# Designing a minibinder for a bacterial protein tyrosine phosphatase

The chosen site on this bacterial protein tyrosine phosphatase posed a problem of mixed chemistry. Its hydrophobic side chains lay among lysines, glutamates and exposed backbone, so a binder had to cover nonpolar surface without stranding polar groups. Nothing was measured here: every structure and outcome came from structure prediction.

Target: MKKFKILFVCLGNICRSPLAHEVFKHIVIQNNKADKFEIESCGTSSWHVGSKADKRMRNEAKKHGINMTHLARTLDPKDFEHFDLILAMDLSNLHNLMSKCEEKYKNKIMLFRTFDPKSDEKNLEVPDPYTGDEKAFENVYNMVERTCKNLFDKLVNK

Starting binder, 77 residues: QRFSFIKKISATLQEMQDELDLEQLLELNRYLSKVLKVSDENPDYSDEDMIKLMEEEFKNVPEEYKDEYKEFIKKFQ

In silico complex, binder last:
Amino acid sequence: MKKFKILFVCLGNICRSPLAHEVFKHIVIQNNKADKFEIESCGTSSWHVGSKADKRMRNEAKKHGINMTHLARTLDPKDFEHFDLILAMDLSNLHNLMSKCEEKYKNKIMLFRTFDPKSDEKNLEVPDPYTGDEKAFENVYNMVERTCKNLFDKLVNK
Amino acid sequence: QRFSFIKKISATLQEMQDELDLEQLLELNRYLSKVLKVSDENPDYSDEDMIKLMEEEFKNVPEEYKDEYKEFIKKFQ
């Protein structure tokens, strides 16, 4: 059985990309499509490798019935060939990925919020909530959930 | 600015989401990433320079994706 393979990428893999990972996984499971998807996330840096997601992000996700258990990992060069779609949380993440990626795999790399029906040219990133307050984490959750729902619909409705 | 073109391309792809399936999106992204690479090497490029690059890259787009790529250029302006 061939799965569609998705990688979510941010800087540290403790807030944004593990949230997108776990939210998309939750949606996939709730729709009985777990056998159709392989879902992962990673960071462009190694600073947090092996760490749990940020407690504040875990707390926000838990309000929505999602337990974030993913441990941070850094981008592996083999990821570019392995995954079918690679989604960067912000422009810095996208630039980093593009600088490391062989030309033949670059078509797989997009900004995550390209799939957000509420995004526009001025509003295409998932902001890093790390230095923010509880509202920053709520805002990140809401835009990630909305984007993941639309992404799921796109991927199952081909 | 460099990030302005990435934003405009991504926004244009988002506008086309209902018109394109995933395969079409990824194939457009292939040729658009080549254009972005040239713009990264030429930071003073204008929107018109980018459109010219896209029109030049059109020659390399496979026939089955040419209509979608033309529509992208039209929406990009």

Initially, the binder's N-terminal loop met target L91 and H95, its first helix ran past target L124 and T114 toward K154, and its second helix touched target F4, L155 and N107. Each variant carried mutations in the binder and was compared with the parent, the best design up to then.

## Variant 1

Introducing F3Y, Q14H and R30H left predicted affinity essentially unchanged. In the N-terminal loop, Y3 added a contact with target S92. In helix 1, H14 kept glutamine's hydrogen bond to the target D116 backbone and added one to S119. Against that, H30 in helix 2 nearly let go of target N107. Gains and losses may have cancelled, and the parent stayed.

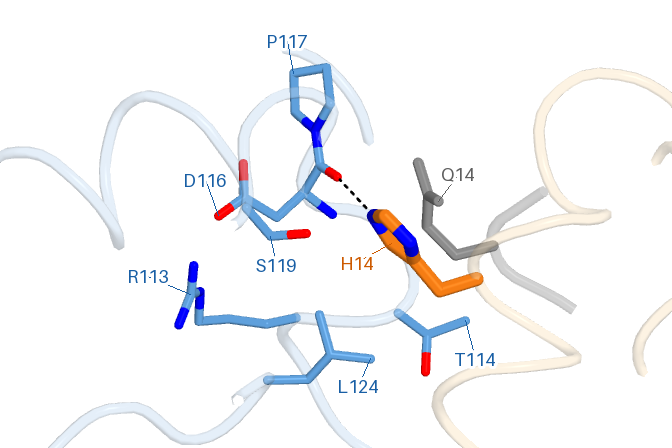
Q14H near target T114, D116, S119 and L124, with the old side chain gray, the new one orange and target residues blue. Dashes in these pictures mark polar contacts in a single prediction; only those that persist from model to model count as bonds in the text.

## Variant 2

The prediction placed K7R, A11G and L22I above the parent. R7 left target L91 and L124 for E121, a natural partner for its positive charge, while G11 largely gave up that glutamate. At the start of helix 2, I22 traded target F4 for L85, F115 and K158, keeping L155. The branched side chain may have fitted this hydrophobic patch better, though no mutation was tested alone. This became the parent.

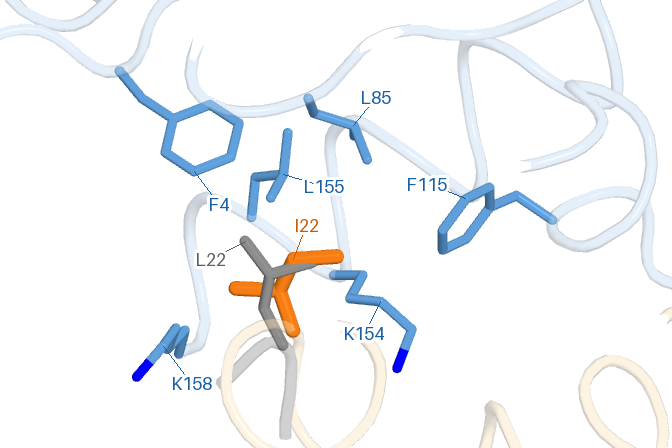
L22I among target F4, L85, F115, L155 and K158.

## Variant 3

With G11V, L26E and N29L, the interface was predicted to bind far worse, and no reliable pose emerged. In the parent, helix 2 used L26 to pack against target K108, and N29 to hydrogen-bond to the backbone of target N107 and I109. Leucine's side chain cannot make such bonds, and glutamate put charge in place of nonpolar packing. Either could have hurt, as could the added bulk at position 11.

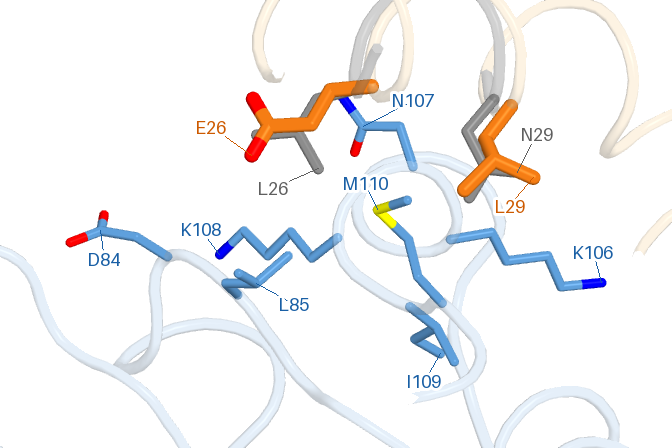
N29L and L26E beside target N107, K108 and I109.

## Variant 4

Computed binding for I22S, L26H and K37E was much weaker, and the binder adopted a different pose. S22 now hydrogen-bonded to target Y130, H26 bonded to target H48 and D128, and E37 lay near the like charge of target E125. Making two hydrophobic residues of helix 2 polar probably undermined the original site, and the new bonds did not compensate.

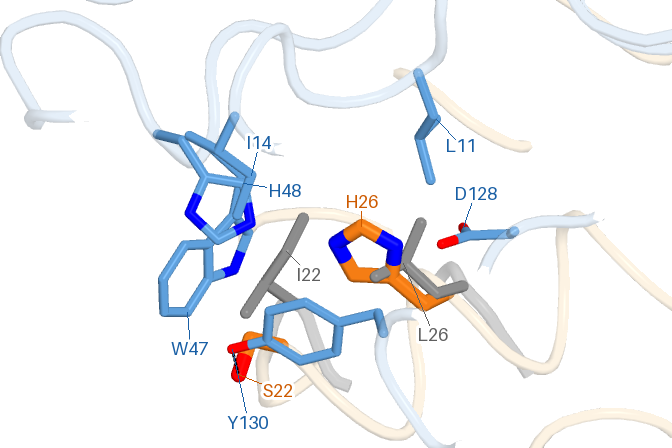
L26H and I22S near target W47, H48, D128 and Y130, with the old binder laid onto the new pose.

## Variant 5

Introducing K8H, L13H and L26N sharply decreased predicted affinity and left the binder's placement uncertain. K8 had touched target E121, L13 had grazed target M110 and T114, and L26 had rested on target K108. Losing a complementary charge and two leucines offered several possible causes, which could not be separated.

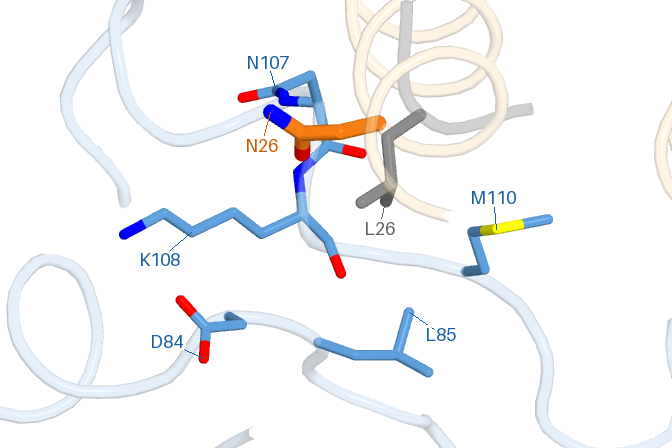
L26N near target N107, K108 and M110, with the variant laid onto the earlier design's pose.

## Variant 6

R7K, Q17N and I22L ranked below the parent in prediction. K7 returned from target E121 to L91. The shorter N17, in helix 1, lost the hydrogen bond to target N150 but gained one to K154. L22 regained target F4 while releasing L155 and K158. Two of these mutations reversed changes from variant 2, consistent with those having helped, although Q17N clouded the comparison.

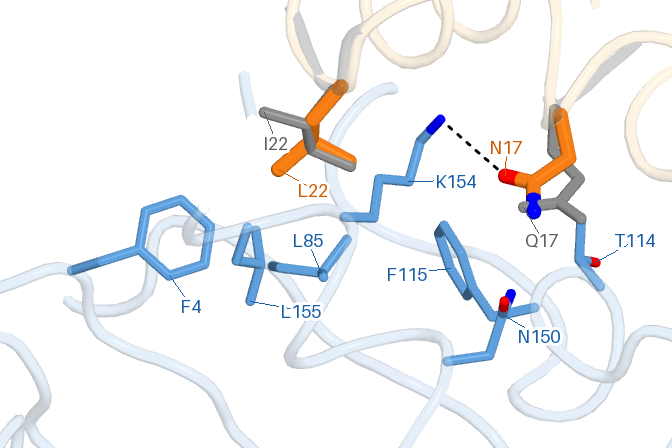
I22L and Q17N near target F4, F115, N150, K154 and L155.

## Variant 7

For Q17R, L25F and L26A, the modelled interface bound far worse, with no dependable pose. Q17 and L25 had both packed on target K154, and L25 also on F115. Arginine may have been repelled by that lysine and phenylalanine may have crowded it, while alanine removed most of the side chain that had met target K108.

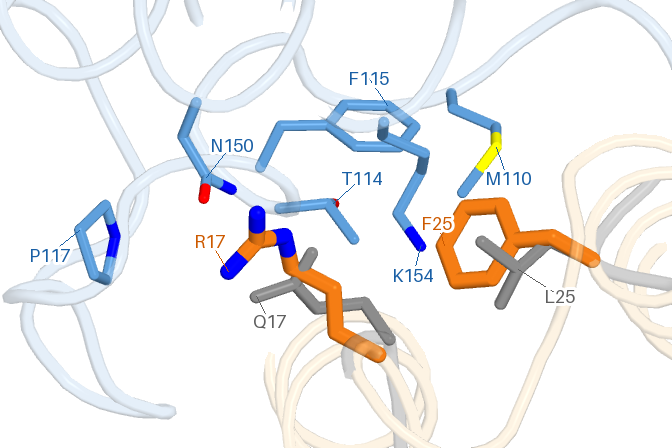
Q17R and L25F near target F115, N150 and K154, with the variant laid onto the earlier design's pose.

## Variant 8

Computed binding was about the same with R7Y, L20M and S33L. Y7 exchanged target E121 for packing on L91, L124 and E125, with a hydrogen bond to E125. L33 settled against target M98 and K106, which serine had only brushed. M20 kept the loop's bond to target K154, as suits a main-chain interaction. However, binder F3 lost target L91 and H95, perhaps offsetting the gains. The parent was retained.

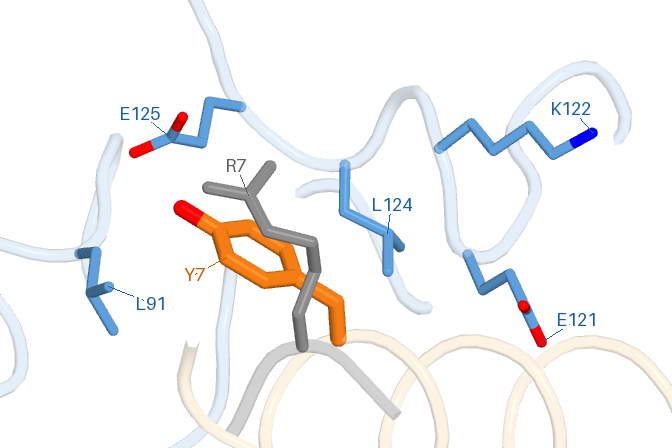
R7Y beside target L91, E121, L124 and E125.

## Variant 9

Introducing K8R, D21E and I22V made no clear difference to predicted affinity, so the parent stood. R8 still met target E121, and the longer E21 reached from the loop to the oppositely charged target K158. V22 lost target L85, F115 and K158 but held L155 and touched K154. A smaller hydrophobe seemed tolerable there, at least in this company.

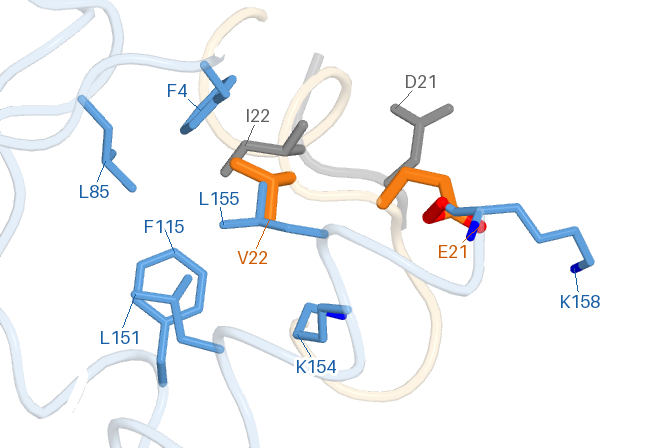
I22V and D21E near target F115, K154, L155 and K158.

## Variant 10

The prediction put F3S, K8Y and L26Y far below the parent. S3 lost target H95 and barely reached L91. Y8 still touched target E121, but without a positive charge. Y26 moved from target K108 to M110 and hydrogen-bonded to the D84 backbone. Removing the aromatic ring at position 3 was a plausible cause, though not an isolated one.

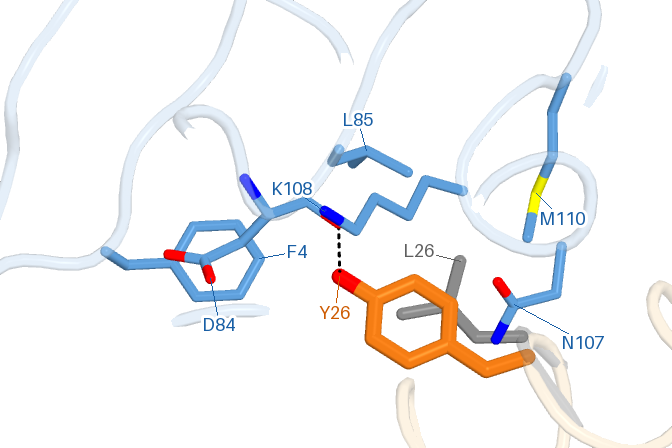
L26Y near target D84, K108 and M110.

## Variant 11

With S10M, Q14H and N29K, the interface was expected to bind much as before, and the parent was kept. M10 extended from helix 1 onto target L94, M110 and L111, where serine had made little contact. H14 bonded to the backbone of target T114 and S119, and K29 to that of target K106 and I109. Both thus preserved backbone bonding with a changed partner, but binder Q17 lost its bond to target N150.

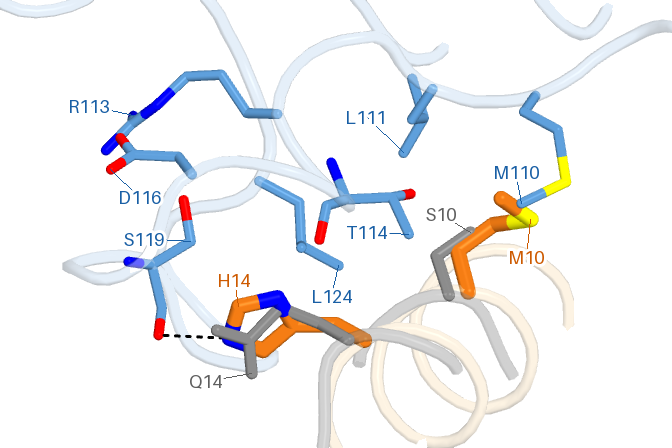
Q14H and S10M near target M110, L111, T114, S119 and L124.

## Variant 12

Binding was computed to be much weaker for G11P, E23I and R30L. P11 touched target E121, I23 made no lasting contact, and L30 packed on target N107 as arginine had. Elsewhere, binder K8 lost target E121, Q14 lost its bond to target S119, and L26 lost target K108. Proline lacks the amide hydrogen a helix needs, so it may have distorted helix 1.

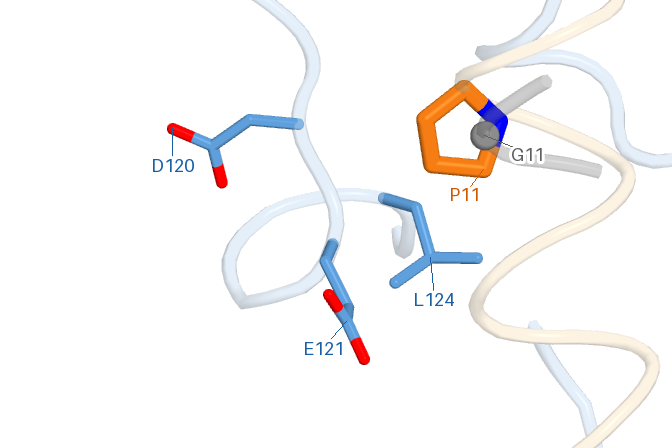
G11P beside target D120, E121 and L124.

## Variant 13

Introducing F3Y, Q17V and V35A increased predicted affinity. Y3 kept its packing on target L91 and H95 and added a hydrogen bond to H95. V17 surrendered the bond to target N150 but packed on F115, while keeping its packing and main-chain bond with K154. A35, like the valine before it, had no stable target contact.

A compact hydrophobe plausibly suited the surface formed by the phenylalanine ring and the lysine's aliphatic stem. F3Y had brought no net gain in variant 1, so credit remained uncertain. This became the parent.

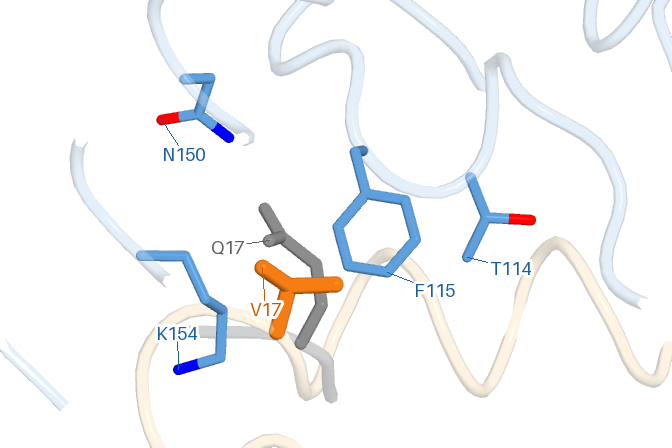
Q17V near target T114, F115, N150 and K154.

## Variant 14

F5K, L26F and R30G fell far below the parent in predicted binding. F26 spread across target L85, K108 and M110 but lost the main-chain bond to N107, which G30 scarcely touched. Binder R2 and Y3 both lost their bonds to target H95. Position 5 made no steady target contact either way, so any harm there was probably indirect. Glycine might also have loosened helix 2.

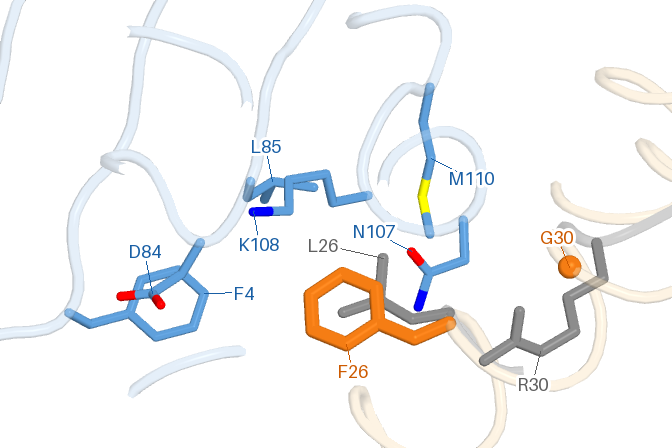
L26F and R30G near target L85, N107, K108 and M110.

## Variant 15

For L26A, L36I and D40I, the modelled interface bound far worse. A26 no longer reached target K108. Further along helix 2, I36 kept target M98 but lost H95, and I40 replaced aspartate's hydrogen bond to H95 with simple packing. The helix apparently lost its grip in two separate places.

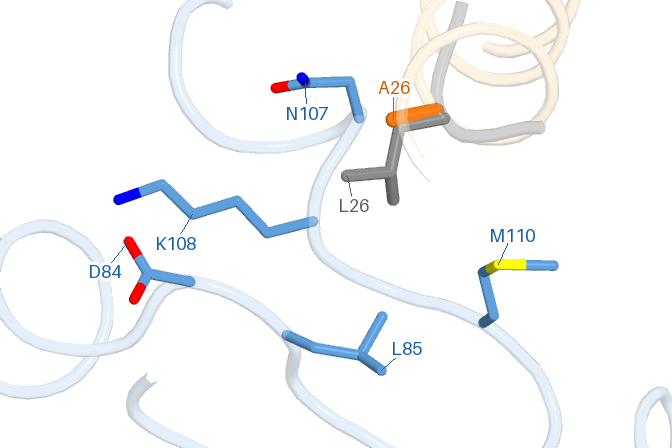
L26A near target N107, K108 and M110.

## Variant 16

Computed binding was essentially unaltered by Q24E, L26F and Y69T, and the parent stayed. Positions 24 and 69 had no steady contact with the target, before or after. F26 again covered target L85, K108 and M110 in place of leucine's K108 packing and main-chain bond to N107. Phenylalanine could evidently be accommodated, which pointed to F5K or R30G as the likelier trouble in variant 14.

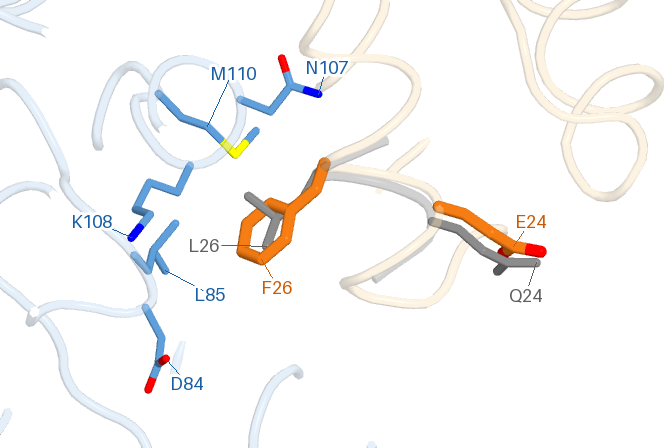
L26F and Q24E, with target L85, N107, K108 and M110.

## Variant 17

Introducing R7V, S10I and Q14W greatly decreased predicted affinity. V7 only grazed target L91 and E121, both of which arginine had packed against. I10 added target L111, and W14 added S119 while keeping the bond to the D116 backbone. Yet binder R2 and Y3 lost their bonds to target H95, and I6 lost target L91. Extra bulk in helix 1, or the shorter residue 7, may have unseated the N-terminal end.

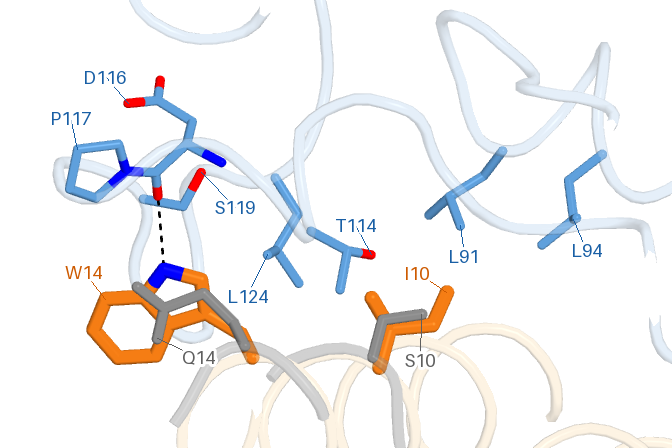
Q14W and S10I near target L111, T114, D116, S119 and L124.

## Variant 18

The prediction ranked Y3F, L26V and L36F far below the parent. F3 kept its packing but, lacking a hydroxyl, lost the bond to target H95. That histidine also lost binder R2 and the packing from position 36, where phenylalanine met only target M98. V26 touched target N107 instead of K108. Thinner coverage of H95 was a reasonable, though unproven, explanation.

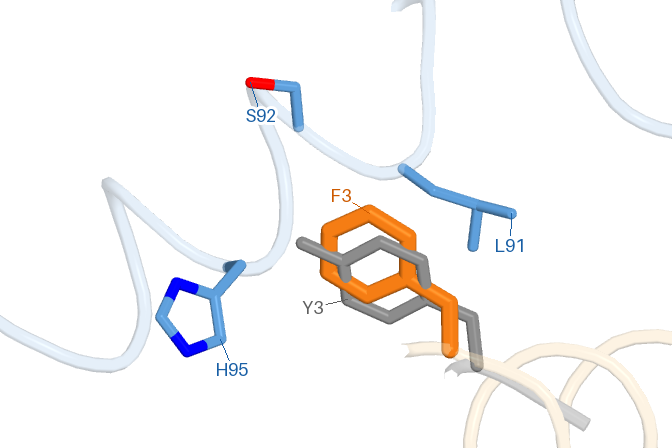
Y3F beside target L91, S92 and H95.

## The best design and what the target wants

Variant 13 was the best overall, carrying F3Y, K7R, A11G, Q17V, L22I and V35A. It was predicted to bind far better than the starting design, with a confidently modelled interface.

Final binder: QRYSFIRKISGTLQEMVDELDIEQLLELNRYLSKALKVSDENPDYSDEDMIKLMEEEFKNVPEEYKDEYKEFIKKFQ

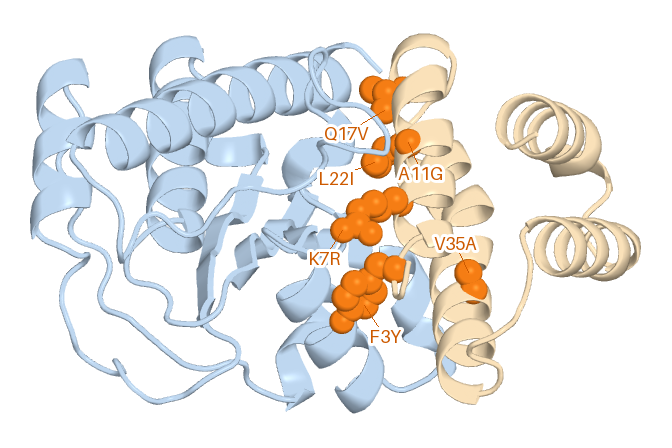
The whole final complex, with the target pale blue, the binder pale orange and side chains that differ from the start as orange spheres.

Because mutations came in groups, the preferences were inferred. Around target L91 and H95, the predictions favored an aromatic residue at binder position 3, with tyrosine in the best design, supported by hydrogen bonds from binder R2 and D40 and packing from L36. Position 7 did well with a long or large side chain, arginine toward target E121 or tyrosine toward E125.

Near target F115, K154 and L155, they favored compact hydrophobes at binder positions 17 and 22, here valine and isoleucine. Position 26 suited leucine or phenylalanine against target K108; every variant with a smaller or more polar residue there fared badly. Positions 14 and 29 suited side chains that could hydrogen-bond to the target's backbone, such as glutamine or histidine at 14 and asparagine or lysine at 29.

The predictions argued against proline or glycine at binder positions 11 and 30 respectively, polar replacements at 22 and 26, and changes that stripped partners from target H95. New contacts alone did not ensure tighter predicted binding, especially when existing ones were lost elsewhere.